# Reading substitutions in a minibinder against a DNA polymerase V subunit

An arginine stands out on one strand of this binding site, offering a charged tip, a long stem to pack against and a backbone open to hydrogen bonds. It belongs to the target, the autoproteolytic subunit of translesion error-prone DNA polymerase V from Enterobacteriaceae.

Target sequence: MTTSAFPSPATDYIEDAIDLVSSLIAHPSATYVMRASSDAMCEAAILPGSLLLVDTSLQPGDGDIVVARLLSGFMVKRLRLRPYPQLVADNPAYPAIRIEEEEGAHIVGVVTTVITLPPRHHVRAR

Starting binder, 65 residues: RIRFLDYLIRLLEQGLTFEEFEEYLRENFGLSKEQARVVANIVFALAEMENYSPEDPKNRVKEVD

Backbone model:
């Protein structure tokens, strides 16, 4: 271990943080980390660069934020089941996508956790 | 101040590979193999944000539009 000799309280703090993060992962073997590349879900605090924990073992429900696989690639949207299954952006600039009209489209998993850093997330100390 | 992220990023700057970090998490925090994989992906993805490029072949997580 090459960690500098910080006080024991700092070590305990990190252990608590790891435990907290681990508690957000209900199904580790079915959970994948993905990164958002657009602002389609900005009203849900998902911005370009946000990390998404995607649980593939959950059955998607109405109103869930989901990752879907389309021929164009992966996208993150809100699932709306009525009047028919569709993928809706939490951003008015993006059109809804009717799942049955997209060849090969399917829901990959449910987004259970979003990690978003503020735009000024880091200033290097000198 | 996010001291947890600073510590993890500093730990990775010591040159640990993804697999070495997974083992570190399992041995020192009691995580399962699967838990350690997910946590390591989060930490590496956060560390990559400083120099993020979608075309970088070292990016470990899939991008979602």
């Amino acid at each position: 271990m090459t960690t500098s000799a910080f006080p024991s309280p700092a070590t305990d703090y990190i252990e608590d943080a790891i435990d907290l993060v681990s508690s957000l992962i209900a199904h580790p073997s079915a959970t994948y980390v993905m990164r958002a590349s657009s602002d389609a879900m900005c009203e849900a605090a998902i911005l370009p660069g946000s990390l998404l924990l995607v649980d593939t073992s959950l059955q998607p429900g109405d109103g869930d934020i989901v990752v879907a696989r389309l021929l164009s690639g992966f996208m993150v949207k809100r699932l709306r089941l009525r009047p028919y299954p569709q993928l809706v952006a939490d951003n008015p600039a993006y059109p809804a996508i009717r799942i049955e009209e997209e060849e090969g489209a399917h829901i990959v998993g449910v987004v259970t956790t979003v990690i978003t850093l503020p735009p000024r997330h880091h200033v290097r100390a000198r | 101040r996010i001291r947890f992220l600073d510590y993890l990023i500093r730990l990775l700057e010591q040159g640990l590979t993804f697999e070495e970090f997974e083992e570190y998490l399992r041995e020192n925090f009691g995580l399962s193999k699967e838990q350690a994989r997910v946590v390591a992906n989060i930490v590496f993805a956060l560390a990559e944000m400083e120099n993020y490029s979608p075309e970088d072949p070292k990016n470990r997580v899939k991008e979602v539009d």

That arginine is the target's R35. The binder's third helix lies across the target's strands, its tail pairs with the backbone around R35, and its first two helices meet a helical stretch near target I14 and I18. Nothing here was assayed: all structures and effects on binding are a model's predictions.

Substitutions always refer to the binder. Each trial modifies the running best, initially the starting design, and its substitutions are dropped unless stated otherwise.

## Trial 1

Q: True or false: M49->L/E50->Q would boost affinity for the target.

A: False; predicted affinity stays level. Leucine keeps the loop methionine's packing against target G49 and L117, so one hydrophobic side chain seems to stand in for another. The glutamine only grazes the target.

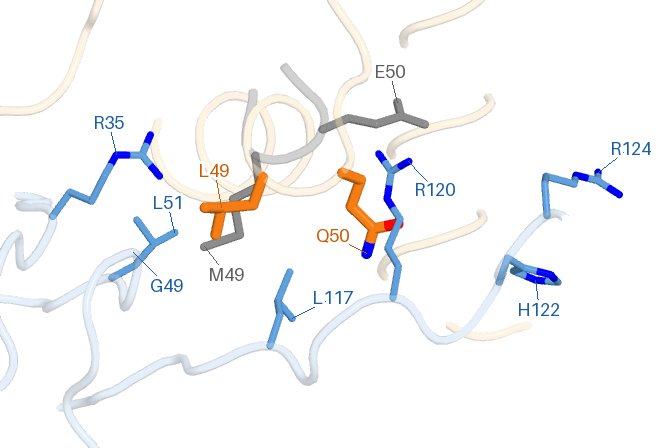
M49->L/E50->Q near target G49, L117 and R120, with old side chains gray, new ones orange and target residues blue. The close-ups each come from a single predicted structure, whose polar contacts are dashed; a bond that most other predictions lack is treated as absent in the text.

## Trial 2

Q: If V64->Q/D65->E were made, would binding suffer?

A: Yes, binding is predicted to suffer. In the binder's tail, V64 nestles among target M34, V67, F74, M75 and V76, while D65 makes backbone hydrogen bonds. The variant cannot be placed reliably, but polar glutamine plausibly suits that greasy pocket poorly.

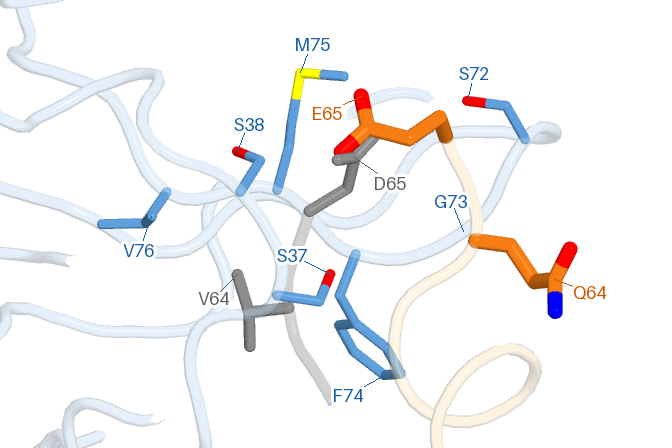
V64->Q/D65->E laid onto the earlier pose, near target S37, F74 and V76.

## Trial 3

Q: Before F29->R/V64->W goes on the order sheet, does it hurt binding?

A: Yes, modelled binding suffers. Binder F29, in helix 2, rests on target I14, E15 and I18. Charge there or bulk in the tail's pocket could be responsible; the variant's position is too uncertain to tell.

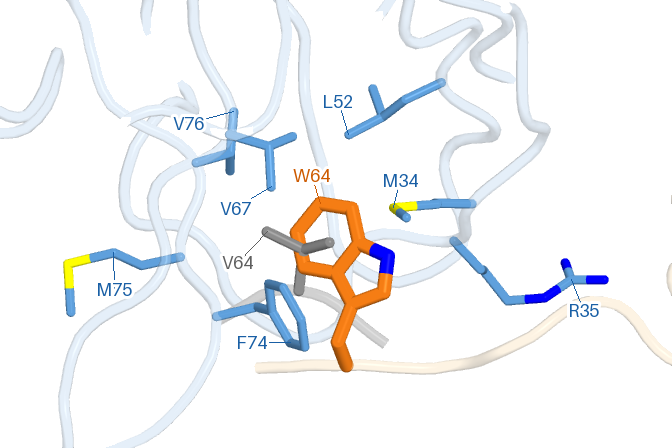
V64->W among target M34, V67, F74 and V76.

## Trial 4

Q: Is F29->V/A45->G worth making?

A: Not for binding; no change is expected. Valine trades target I14 and I18 for D19, and glycine in helix 3 loses target L51. Binder L25 picks up target I18 and binder Y24 hydrogen-bonds to target E15, which may compensate.

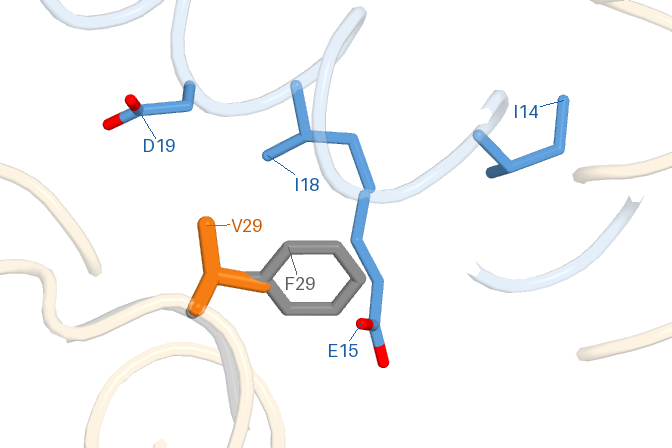
F29->V beside target I14, E15, I18 and D19.

## Trial 5

Q: Does the E50->H/V61->F variant bind more tightly or more loosely than the running best?

A: More loosely, by prediction. Binder E50 has no lasting contact, whereas V61 in the tail lies against target V33 and M34. A ring may crowd that spot, though no dependable structure emerges to show it.

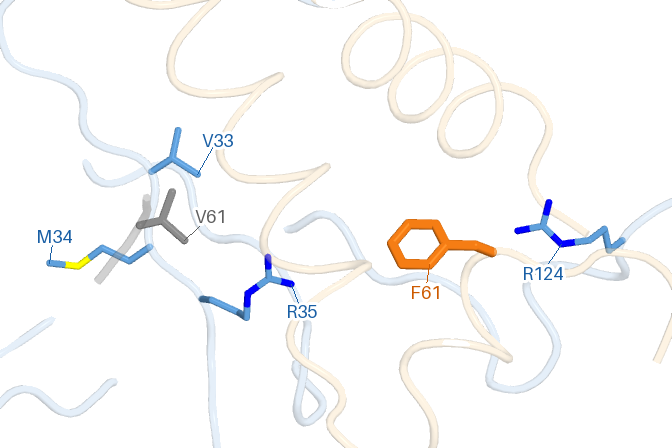
V61->F laid onto the earlier pose, beside target V33, M34 and R35.

## Trial 6

Q: Does F4->Y/V64->L damage the interface?

A: No, binding is expected to hold. Leucine retains valine's pocket contacts and backbone hydrogen bonds, suggesting room for a slightly larger aliphatic group. In helix 1, tyrosine stays on target A17 and exchanges I14 and I18 for Y13.

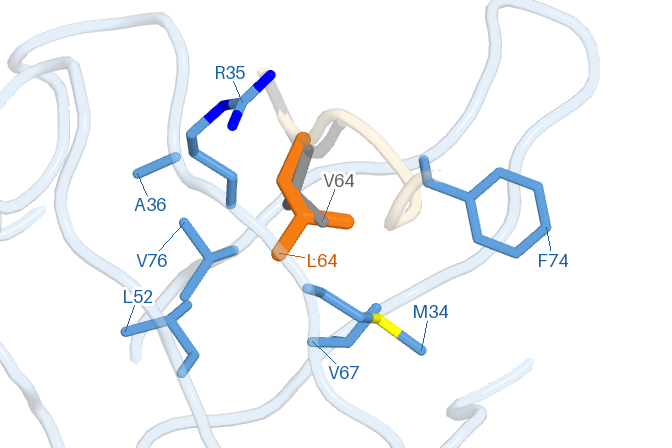
V64->L among target M34, V67, F74 and V76.

## Trial 7

Q: True or false: R37->P/V38->Y would raise affinity.

A: False; predicted affinity falls sharply. Binder R37 hydrogen-bonds to the backbone of target P28 and T31, and binder V38 fits against target I25 and T31. The variant has no trustworthy pose. Proline lacks arginine's donors and may distort helix 3, while tyrosine may be too large.

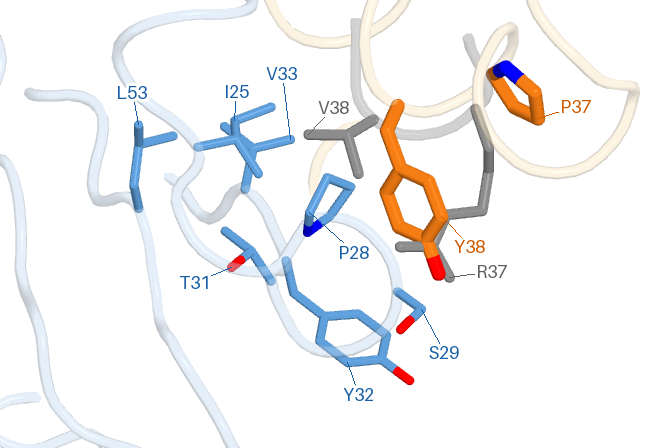
R37->P/V38->Y near target I25, P28 and T31.

## Trial 8

Q: If R1->L/L16->W were made, would binding suffer?

A: No, predicted binding improves. Neither loop position held a steady contact before. Now leucine meets target D16 and L20, and tryptophan reaches target F6. Added nonpolar burial is a plausible cause, though neither substitution can take the credit alone. Both carry forward in the new running best.

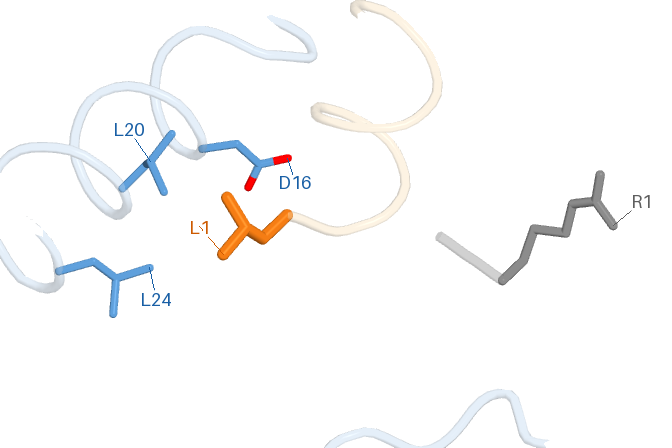
R1->L near target D16, L20 and L24, with the old binder laid onto the new pose.

## Trial 9

Q: Before Y7->D/D65->N is ordered, does it hurt binding?

A: No, it is computed to be essentially neutral. In helix 1, aspartate replaces packing on target P9 and Y13 with a hydrogen bond to Y13. The terminal asparagine loses bonds to target S37 and S38 but pairs with the backbone of V76 as well as F74, perhaps an even exchange.

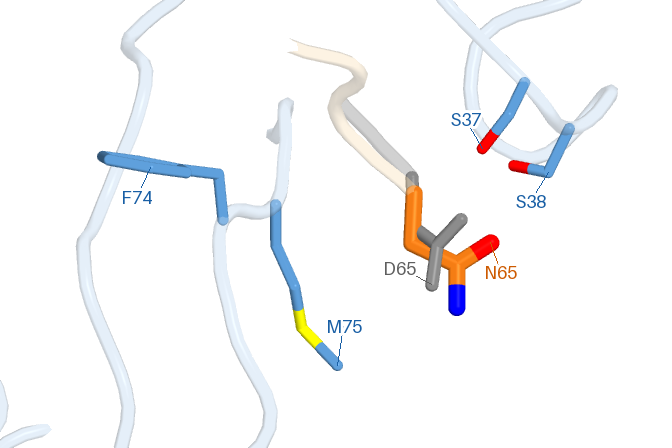
D65->N beside target S37, S38, F74 and M75.

## Trial 10

Q: Is L1->V/V64->F worth a try?

A: Probably not; binding is predicted to fall. The shorter valine hardly reaches target D16 and L20. Phenylalanine keeps the tail's backbone bonds but touches target L52 instead of V67, hinting that a ring sits differently in the pocket. Either change could be costly.

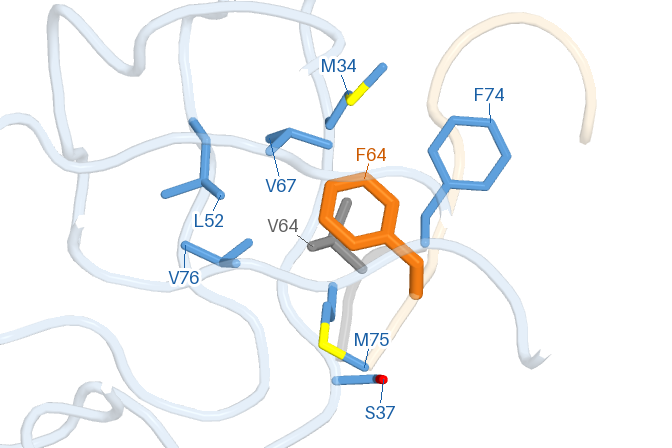
V64->F among target M34, L52, V67 and F74.

## Trial 11

Q: Does F4->V/L31->R bind more tightly or more loosely than the running best?

A: More loosely, in the model. Valine keeps target A17 but loses Y13 and D16, which the ring reaches in the running best. The loop arginine gains a salt bridge to target D19 and a hydrogen bond to S22, so new polar bonds need not bring a net gain.

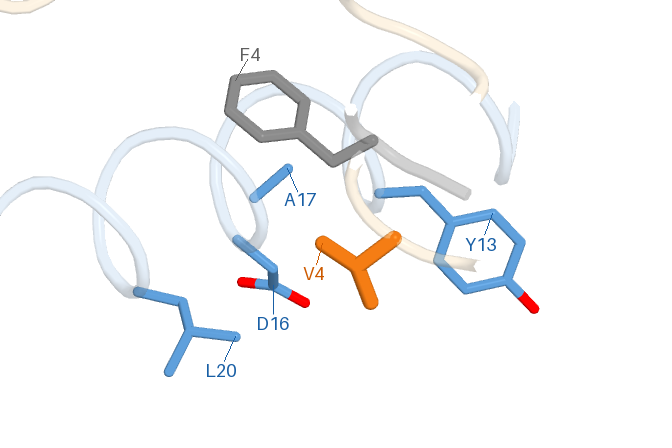
F4->V beside target Y13, D16 and A17.

## Trial 12

Q: Would L1->N/V61->W damage the interface?

A: Yes, binding is expected to suffer. Asparagine lets go of target D16 and L20. Tryptophan keeps target R35 but loses V33 and M34, so the larger residue appears to fit the strand less closely.

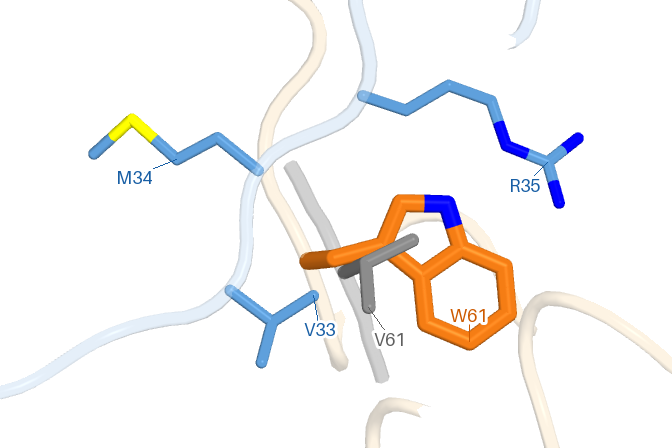
V61->W beside target V33, M34 and R35.

## Trial 13

Q: True or false: L1->M/W16->F would strengthen binding.

A: False; predicted affinity drops steeply. These positions contact target D16, L20 and F6 in the running best, but the variant cannot be positioned with confidence. Phenylalanine may be a poor replacement for the broader tryptophan against target F6, although this pair cannot establish that.

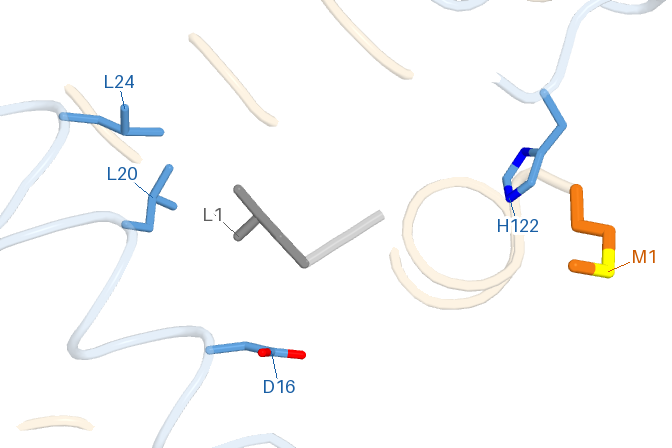
L1->M laid onto the earlier pose, near target D16, L20 and L24.

## Trial 14

Q: If L1->M/E34->D were made, would binding suffer?

A: No, it is predicted to hold steady. Aspartate in helix 3 preserves contact with target P28 and S29, while methionine loses leucine's packing. Tolerance of L1->M here points toward W16->F as the likelier problem in trial 13.

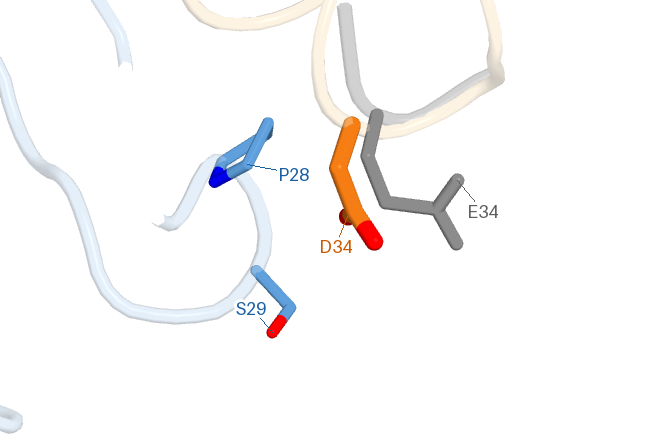
E34->D beside target P28 and S29.

## Trial 15

Q: Before F4->L/E34->S joins the order, does it hurt binding?

A: Yes, computed binding weakens. Serine still touches target P28 and S29, but leucine keeps only target A17, as valine did. With tyrosine tolerated earlier, binder position 4 seems to prefer a ring, though each test included another substitution.

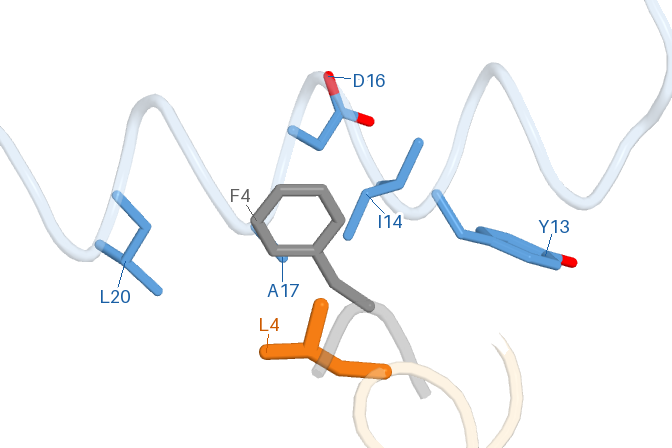
F4->L near target Y13, D16 and A17.

## Trial 16

Q: Is M49->E/N51->G worth making?

A: Probably, yes; a large gain in binding is predicted. Neither new loop residue steadily touches the target, and methionine's packing on target G49 and L51 disappears. Elsewhere, binder E63 leaves target S37 to form a salt bridge with R35. The altered loop might help seat the tail, but the contacts do not fully explain the gain. Both substitutions join the running best.

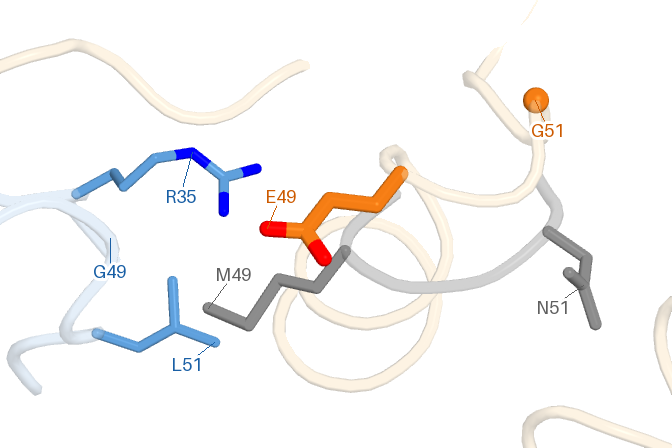
M49->E/N51->G near target R35, G49 and L51.

## Trial 17

Q: Does N28->Q/E63->D bind more tightly or more loosely than the running best?

A: Neither; it is predicted to bind about as well. Glutamine in helix 2 just brushes target P7. The shorter aspartate loses the salt bridge to target R35, which argues against that bridge alone explaining the previous gain.

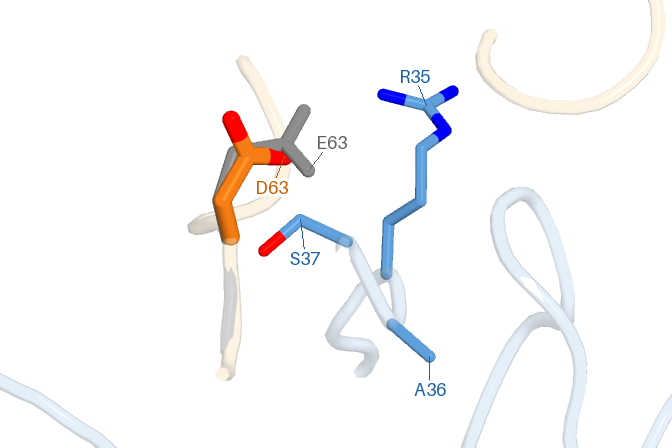
E63->D beside target R35, A36 and S37.

## Trial 18

Q: Does V39->F/V61->Y damage the interface?

A: Yes, predicted binding suffers badly. Phenylalanine in helix 3 gains packing on target I18 and V21. Tyrosine hydrogen-bonds to target R35 but leaves V33, and binder V64 loses target V67. Extra bulk may unseat the tail, consistent with the other aromatic variants at binder position 61.

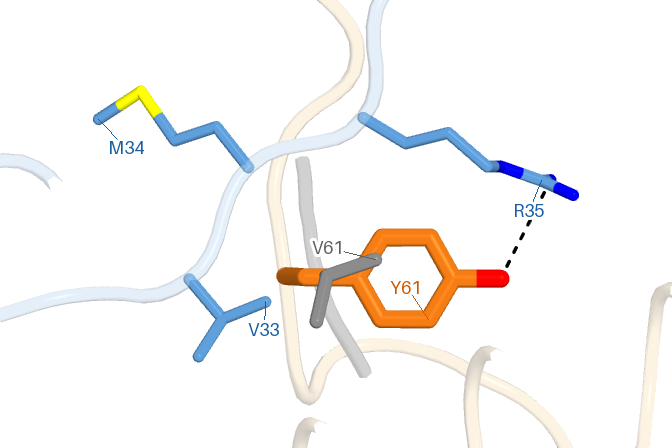
V61->Y beside target V33, M34 and R35.

## Trial 19

Q: True or false: E55->Y/K62->P would boost affinity.

A: False; modelled affinity falls a long way. Binder loop position 55 makes no steady contact either way. Proline retains a backbone bond to target R35 but touches M34 instead of F74, and binder E63 loses its salt bridge. Since trial 17 tolerated losing that bridge, proline's rigidity or the lost packing may matter more.

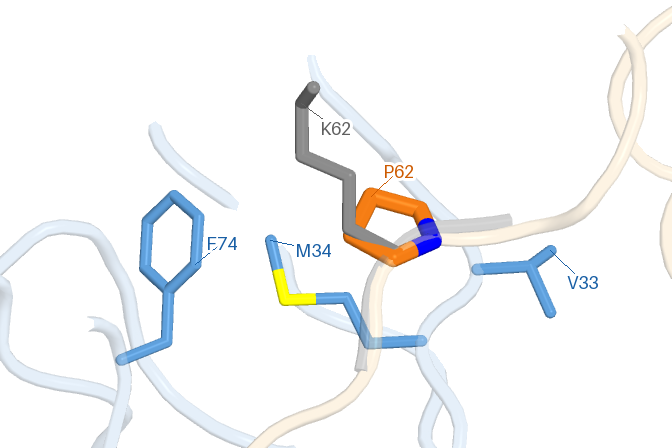
K62->P near target V33, M34 and F74.

## What this target wants

The overall best is the design from trial 16, which carries R1->L/L16->W/M49->E/N51->G. It is predicted to bind far better than the start, and its interface is modelled with confidence.

Final sequence: LIRFLDYLIRLLEQGWTFEEFEEYLRENFGLSKEQARVVANIVFALAEEEGYSPEDPKNRVKEVD

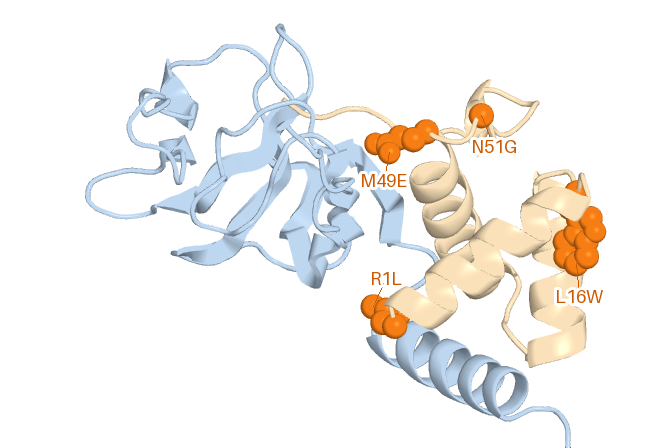
The final complex, with the target pale blue, the binder pale orange and side chains that differ from the start as orange spheres.

The predictions favor a tail that pairs with the backbone of target R35, S37 and F74 while presenting compact hydrophobic side chains: valine at binder position 61, and valine or leucine at 64. Helix 3 carries much of the remaining interface. Its R37 bonds to the target's backbone, its V38, I42 and L46 cover nonpolar surface, and its E48 forms a salt bridge with target R35. Support for the last three comes from modelled contacts alone.

Elsewhere in the binder, the predictions favor an aromatic residue at 4, tryptophan at 16, and glutamate at 49 together with glycine at 51. Leucine at 1 adds packing but appears replaceable by methionine.

They disfavor variants with aromatic residues at 61 or 64, glutamine at 64, aliphatic residues at 4, or proline at 37 or 62. Every substitution was tried alongside another, so each preference for a single position remains an inference.